# Reading the interface of a PIN toxin minibinder

The target is a putative toxin-antitoxin system toxin component, PIN family, from a Planctomycetota bacterium.

Target sequence: MHCRRAVSGIAEQDAALRGSPGFPHGRGRVQGHLVRVVLDSNVLRAAFATHGLCEAIVLACIDRHDLILWDAIAEEVRRHLAGKFKLPRDRVRRNVEFLRENATFVVPREVPASACRDSADCAILGTAVAGRADCIVTGDADLLVLGRYEHVRILSPRDFHERLRSRRR

Starting binder: MSRREKVLRALEFFNEMQNIALKQFLESHGIPVDVEDLSDEEYREFQKRIYEYYEKNDPELGRIKAEERDFIFDFI

This is the structural model for those sequences.
Amino acid sequence: MHCRRAVSGIAEQDAALRGSPGFPHGRGRVQGHLVRVVLDSNVLRAAFATHGLCEAIVLACIDRHDLILWDAIAEEVRRHLAGKFKLPRDRVRRNVEFLRENATFVVPREVPASACRDSADCAILGTAVAGRADCIVTGDADLLVLGRYEHVRILSPRDFHERLRSRRR
Amino acid sequence: MSRREKVLRALEFFNEMQNIALKQFLESHGIPVDVEDLSDEEYREFQKRIYEYYEKNDPELGRIKAEERDFIFDFI
């Protein structure tokens, strides 16, 4: 009941927005603005754990933007859902397939060893370059301190959400 | 699939995961409840405990959960 009310409220908000196409602020997918974004696995895991900011971000990416991922992150999500959450095999497969249907998968480009401290950081940077991402969204402090890699901004979930919110308004 | 249908399916997916996470959290803390029987107020209170747990106990998720503390959900 509590979960249904939250979902119903979101659906009502979406219906109200749908009834007013072409918001006065002139931003959004209908008006051609699209962000290419790489989400770190910690953002996805946060969305699975609780209602909140990361859930809103993933929904926005699926709805209005170009979500860029790579095979290793899909495998990490699979292992996390199966192992930590102990989700039944059919639900794990279905959810990973949903993610693949709603993201652009790329092969990460090789990055210099000096740019990354471990293979996971290298993979996310290489994915962003290969996918021509505008930004990476992560909770990883080491990536956030880097701030930028080539033309790709590295943003916290909150900074990314505020960036998207201001573009709509 | 329409835009509305994609968003609703994503919401259902997240809701399913979050309910499993909540059930596992409560069971590991000695509170075996059926998540679907919780009132909205109980659900929100237990969600707050999960936020606090991750903030203290998970370096990556704790940082993210600290940023979410005052977040009001909206579509963007």

All structures and binding effects here are computed rather than measured, and may be mistaken.

## Helix 1 and the binder's tail

Problem: How does the binder fare with F14W in helix 1 and L61M in helix 3?

Solution: It ranks far lower. Binder Phe14 packs against target Ala47, Phe48, Glu55, Val58 and Leu59; tryptophan trades Leu59 for Phe98 and may be too bulky. Binder Met61 also loses target Asn42. The parent sequence stays.

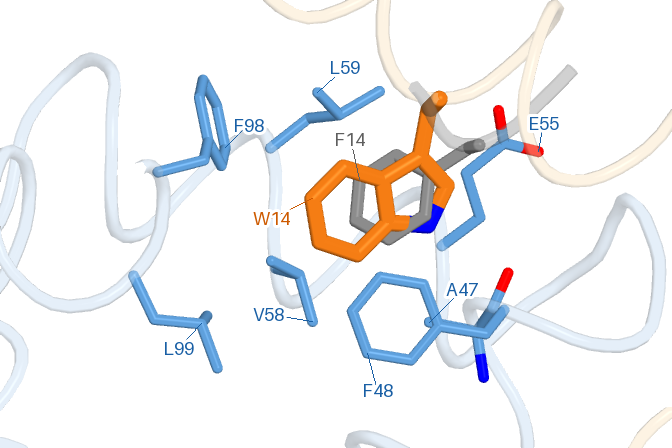
F14W near target Phe48, Glu55 and Leu59, with the old side chain gray, the new orange and target residues blue. Throughout, dashed lines are the polar contacts of just the one model drawn; the text follows the consensus of the predictions, so the two can differ.

Problem: What about F14T with the loop mutation L38F?

Solution: The modelled interaction gets much weaker. Binder Thr14 hydrogen-bonds to target Glu55 but loses Ala47, Val58 and Leu59, probably underfilling this mostly nonpolar site, and the pose shifts. Either side chain at binder position 38 only grazes the target.

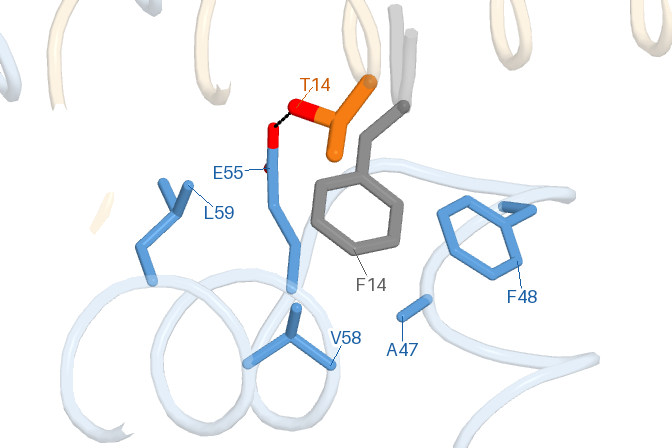
F14T beside target Phe48, Glu55 and Val58.

Problem: What do A10V, L11A and the tail mutation I76L do?

Solution: They are predicted to boost binding, and this mutant becomes the parent sequence. Binder Val10 adds target Leu59 to its Phe98 contact, Ala11 keeps Leu59 but drops Ile10, and binder Lys6 gains Phe98 and Asn102. The tail gives up contacts including target His161 and Leu164. Better seating of helix 1 may compensate, but no mutation is tested alone.

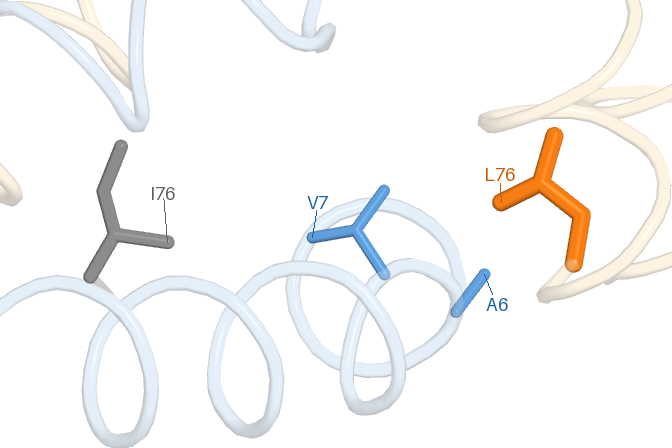
I76L near target Ala6 and Val7, with the old binder overlaid on the new pose.

## Charged and nonpolar patches

Problem: How do E60R and I72T in helix 3 compare with the parent sequence?

Solution: The mutant ranks far lower. Binder Glu60 forms a salt bridge with target Arg45. Arginine puts like charges together there, a probable cost despite its new bridge to target Glu76. Binder Thr72 loses target His51.

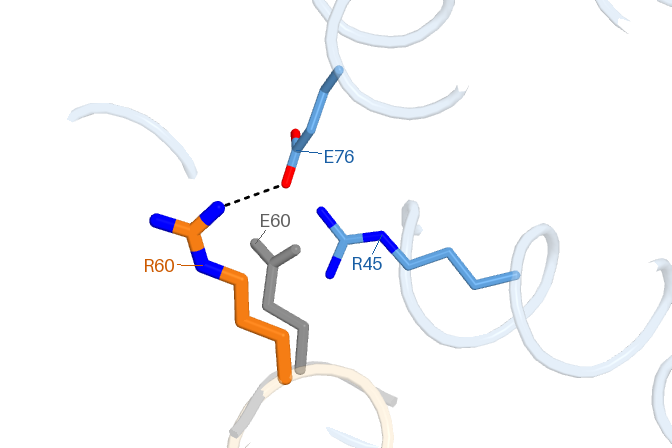
E60R with target Arg45 and Glu76, the old binder overlaid on the new pose.

Problem: What follows from N15E, M17Q and I72V?

Solution: They are predicted to diminish binding sharply. Binder Met17 lies against target Phe48, Phe85 and Leu87; polar glutamine keeps only Phe48 and turns to Asn95. Binder Glu15 exchanges a hydrogen bond with target His51 for one with Arg4's backbone, Val72 loses steady contact, and the pose moves.

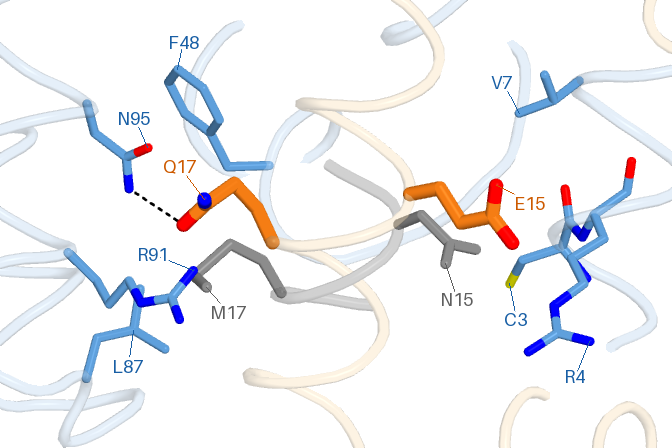
M17Q and N15E with target Phe48, Asn95, Cys3 and Arg4.

Problem: How does pairing F13R with R63I turn out?

Solution: It is predicted to be very harmful. Binder Phe13 packs on target Phe48, Leu81, Leu87 and Asn95. Arginine abandons these and approaches target Arg94, plausibly adding repulsion to lost burial. Binder Ile63 loses target Ala141.

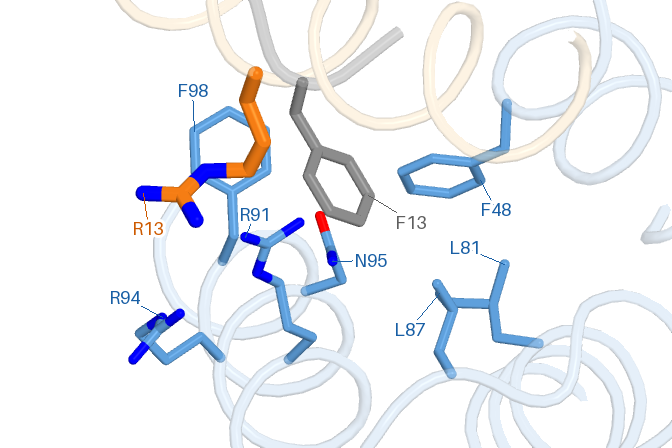
F13R among target Phe48, Leu87, Arg94 and Phe98.

Problem: What happens when M17Q accompanies F75Y?

Solution: The modelled interaction gets weaker. Binder Gln17 again loses target Phe85 and Leu87, suggesting that this patch prefers a nonpolar partner. In a shifted pose, binder Tyr75 gains packing on target Ile10, Ala56 and Leu59 and a hydrogen bond to Asp63, yet the parent sequence stays ahead.

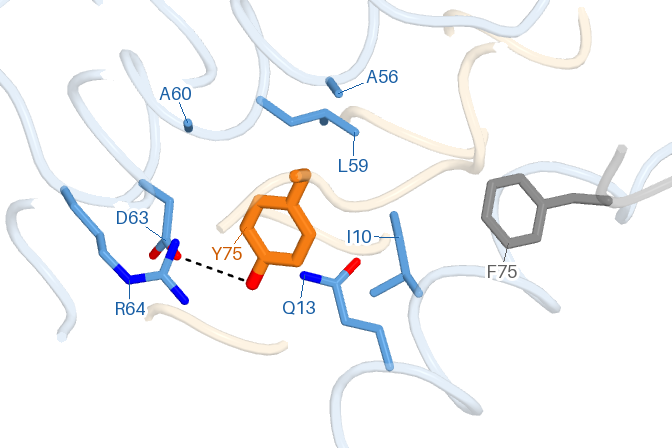
F75Y near target Ile10, Leu59 and Asp63, with the old binder overlaid on the new pose.

## Helix 3 and its partners

Problem: Where does the R63V, F71L mutant rank?

Solution: It ranks lower. Binder Arg63 touches target Ala141 and binder Phe71 touches Leu53. Neither replacement holds a steady contact, perhaps because both are too small to reach.

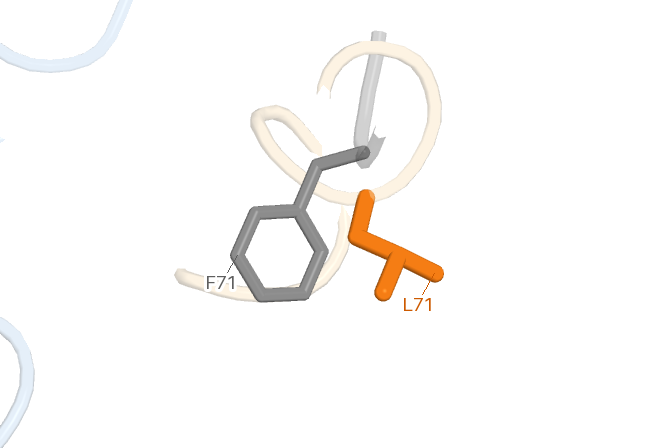
F71L, with the old binder overlaid on the new pose and no target residue close enough to draw.

Problem: What is the effect of Q24N and I64F?

Solution: Predicted binding falls steeply. Binder Ile64 sits among target Asn42, Ala46, Gly139 and Pro157. Phenylalanine swaps Ala46 for Val43, and its bulk may drive the accompanying change of pose. Binder Asn24 moves its hydrogen bonding from the backbone of target Lys84 to that of Phe85 and Lys86.

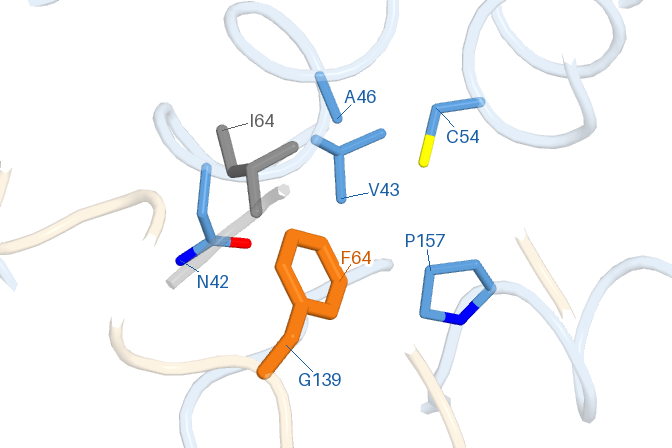
I64F among target Asn42, Val43, Gly139 and Pro157.

Problem: How do N15Q, E60P and L76M fare?

Solution: This mutant ranks far lower. Binder Pro60 cannot form the salt bridge to target Arg45 and may distort helix 3. Binder Gln15 gives up the hydrogen bond to target His51 and rests on Arg4, while Met76 picks up packing on His51.

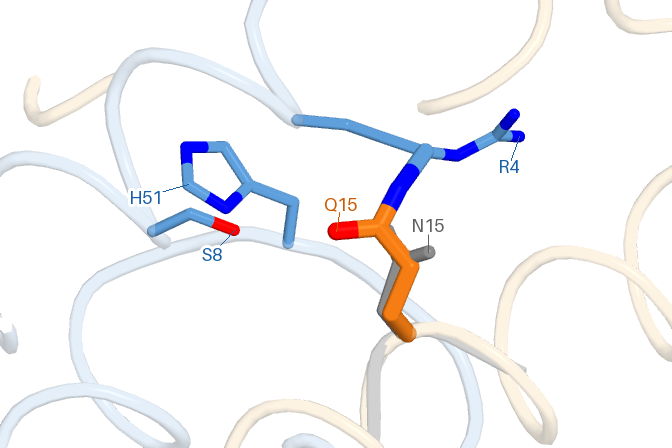
N15Q near target Arg4, Ser8 and His51.

## Along the face of helix 1

Problem: What comes of F14Q with Q47L in helix 2?

Solution: The mutant ranks far lower, and its pose is too uncertain to read contacts from. Binder Gln47 only brushes target Thr50 and His51 in the parent sequence, so losing the well-packed Phe14 ring is the likelier cause.

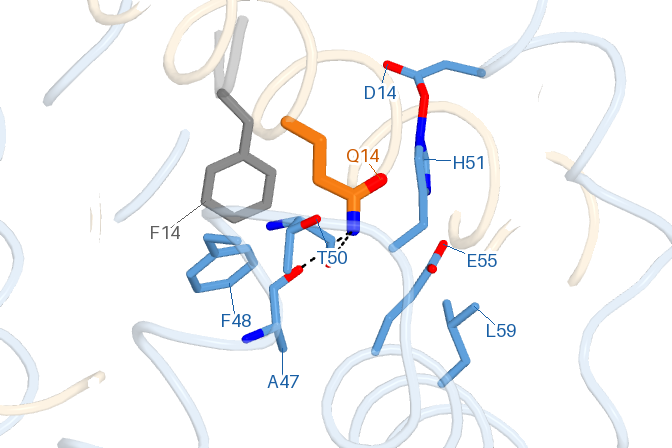
F14Q near target Phe48, Glu55 and Leu59.

Problem: How does the binder respond to K6R and N15E?

Solution: Its modelled interaction gets much weaker. Binder Lys6 packs on target Phe98 and hydrogen-bonds to Asn102; arginine keeps the charge but makes only glancing contact. Binder Glu15 again leaves target His51 for Cys3 and Arg4. Either change could be responsible.

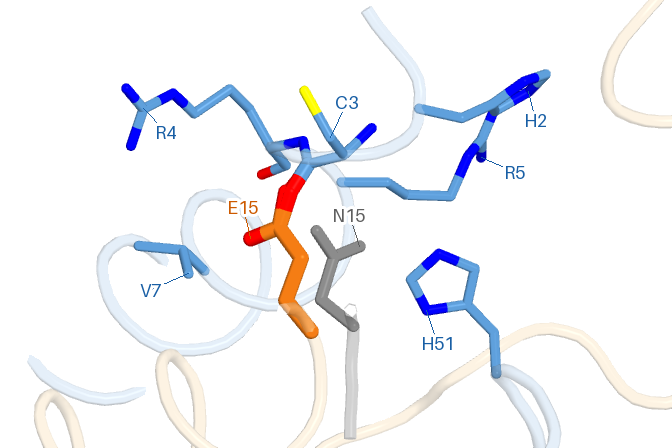
N15E with target Cys3, Arg4 and His51.

Problem: What do A11Y, I20V and L38F bring?

Solution: Together they are predicted to diminish binding greatly. Binder Tyr11 adds target Ile10 and Asp14 to Leu59, but the pose shifts and binder Lys6 loses its Phe98 packing and Asn102 hydrogen bond. The large ring may displace helix 1. Binder Val20 retains target Phe85, and Phe38 makes no lasting contact.

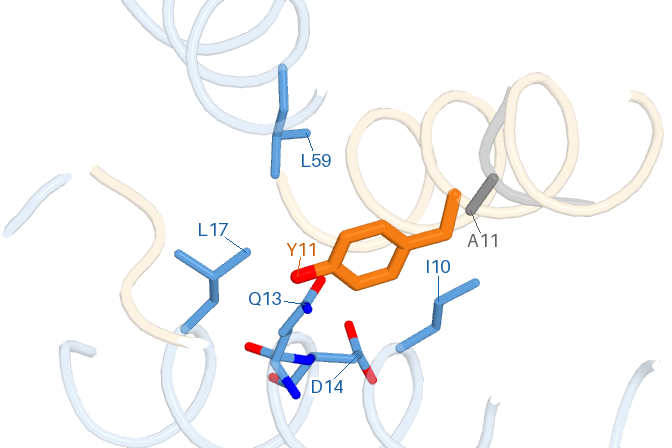
A11Y beside target Ile10, Asp14 and Leu59.

Problem: How does the V7W, A21W, D70T mutant compare?

Solution: It ranks far lower. Binder Trp7 extends beyond target Leu59 and Asp63 to Ile10, Ala11 and Asp14, and Trp21 adds Phe85 to Ala49. The binder moves, however, pulling its Lys6 off target Phe98 and Asn102, which suggests crowding. Binder Thr70 loses a faint contact with target Arg158.

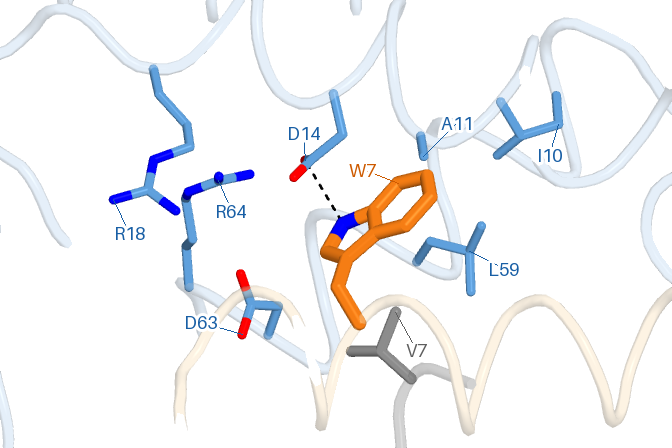
V7W among target Ile10, Asp14, Leu59 and Asp63.

## Around target Ala46 and Phe98

Problem: What do K65F and R69H do in helix 3?

Solution: They are predicted to be helpful, and the mutant becomes the parent sequence. Binder Lys65 hydrogen-bonds to target Thr50 and the Ala46 backbone, whereas phenylalanine simply packs on Ala46. Binder position 69 has no steady contact either way. Helix 2 gains packing on target Val7 and Thr50, but the contacts do not clearly explain the improvement.

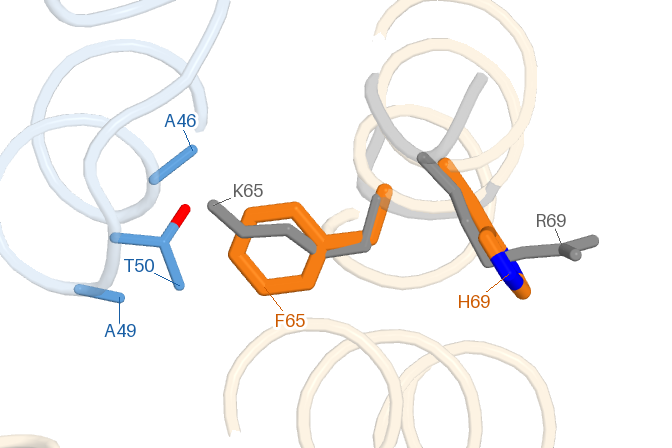
K65F and R69H with target Ala46, Ala49 and Thr50.

Problem: How do R9L, F13L and N15S turn out?

Solution: The modelled interaction gets weaker. Binder Leu9 cannot keep arginine's hydrogen bond to target Asn95, and Ser15 loses the one to His51. Binder Leu13 leaves target Phe48, Leu81 and Leu87, so nonpolar character alone may not replace the ring.

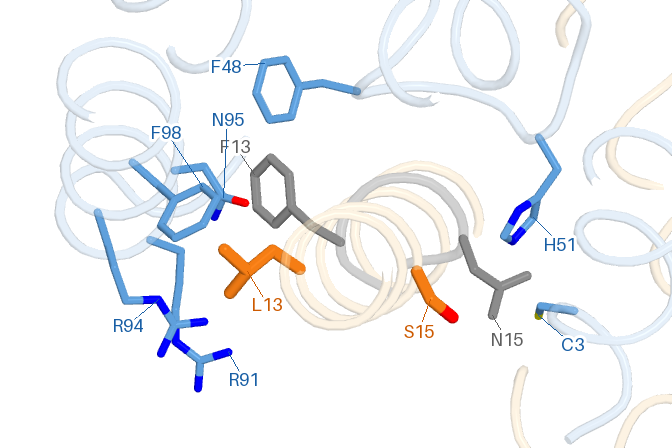
F13L and N15S near target Phe48, Phe98 and His51.

Problem: What is the result of V10F with D70W?

Solution: The mutant ranks lower, and the parent sequence stays. Binder Phe10 keeps target Phe98 and trades Leu59 for Ile62, Leu99 and Asn102, while Trp70 packs on Arg158. Further along helix 1, binder Phe13 and Ala21 lose target Leu87 and Phe85 respectively, possibly outweighing those gains.

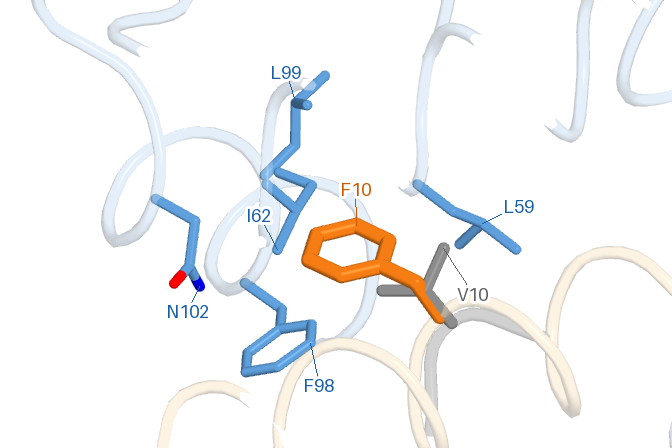
V10F among target Ile62, Phe98, Leu99 and Asn102.

## The whole interface

The best design carries A10V, L11A, K65F, R69H and I76L. It ranks far higher than the starting binder, and its interface is predicted with confidence.

Final binder: MSRREKVLRVAEFFNEMQNIALKQFLESHGIPVDVEDLSDEEYREFQKRIYEYYEKNDPELGRIFAEEHDFIFDFL

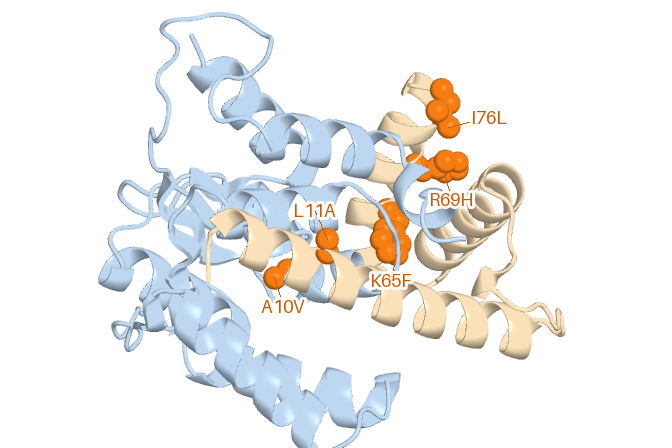
The final complex, with the target pale blue, the binder pale orange and the changed side chains as orange spheres.

Because every mutant combines mutations, preferences at single positions are inferences. The predictions favor a nonpolar core on binder helix 1: Phe13, Phe14 and Met17 surrounding target Phe48, with compact Val7, Val10, Ala11 and Ala21 alongside. They also favor polar binder residues at its edges: Lys6 for target Asn102, Arg9 for Asn95 and Asn15 for His51. Binder Glu16 pairs with target Arg91 and Gln18 hydrogen-bonds around Thr50, though neither is varied.

On helix 3, the favored design places acidic Glu60 against target Arg45, long Arg63 near Ala141, branched Ile64 against Pro157 and Phe65 on Ala46, and keeps aromatic Phe71. Its Glu67 and Glu68, also unvaried, hydrogen-bond to the target backbone.

The predictions disfavor replacing the core phenylalanines, making binder position 17 polar, removing the acid at 60, and putting large rings at 7, 10, 11, 21 or 64. Mutants that add contacts with such rings lose others elsewhere and rank lower.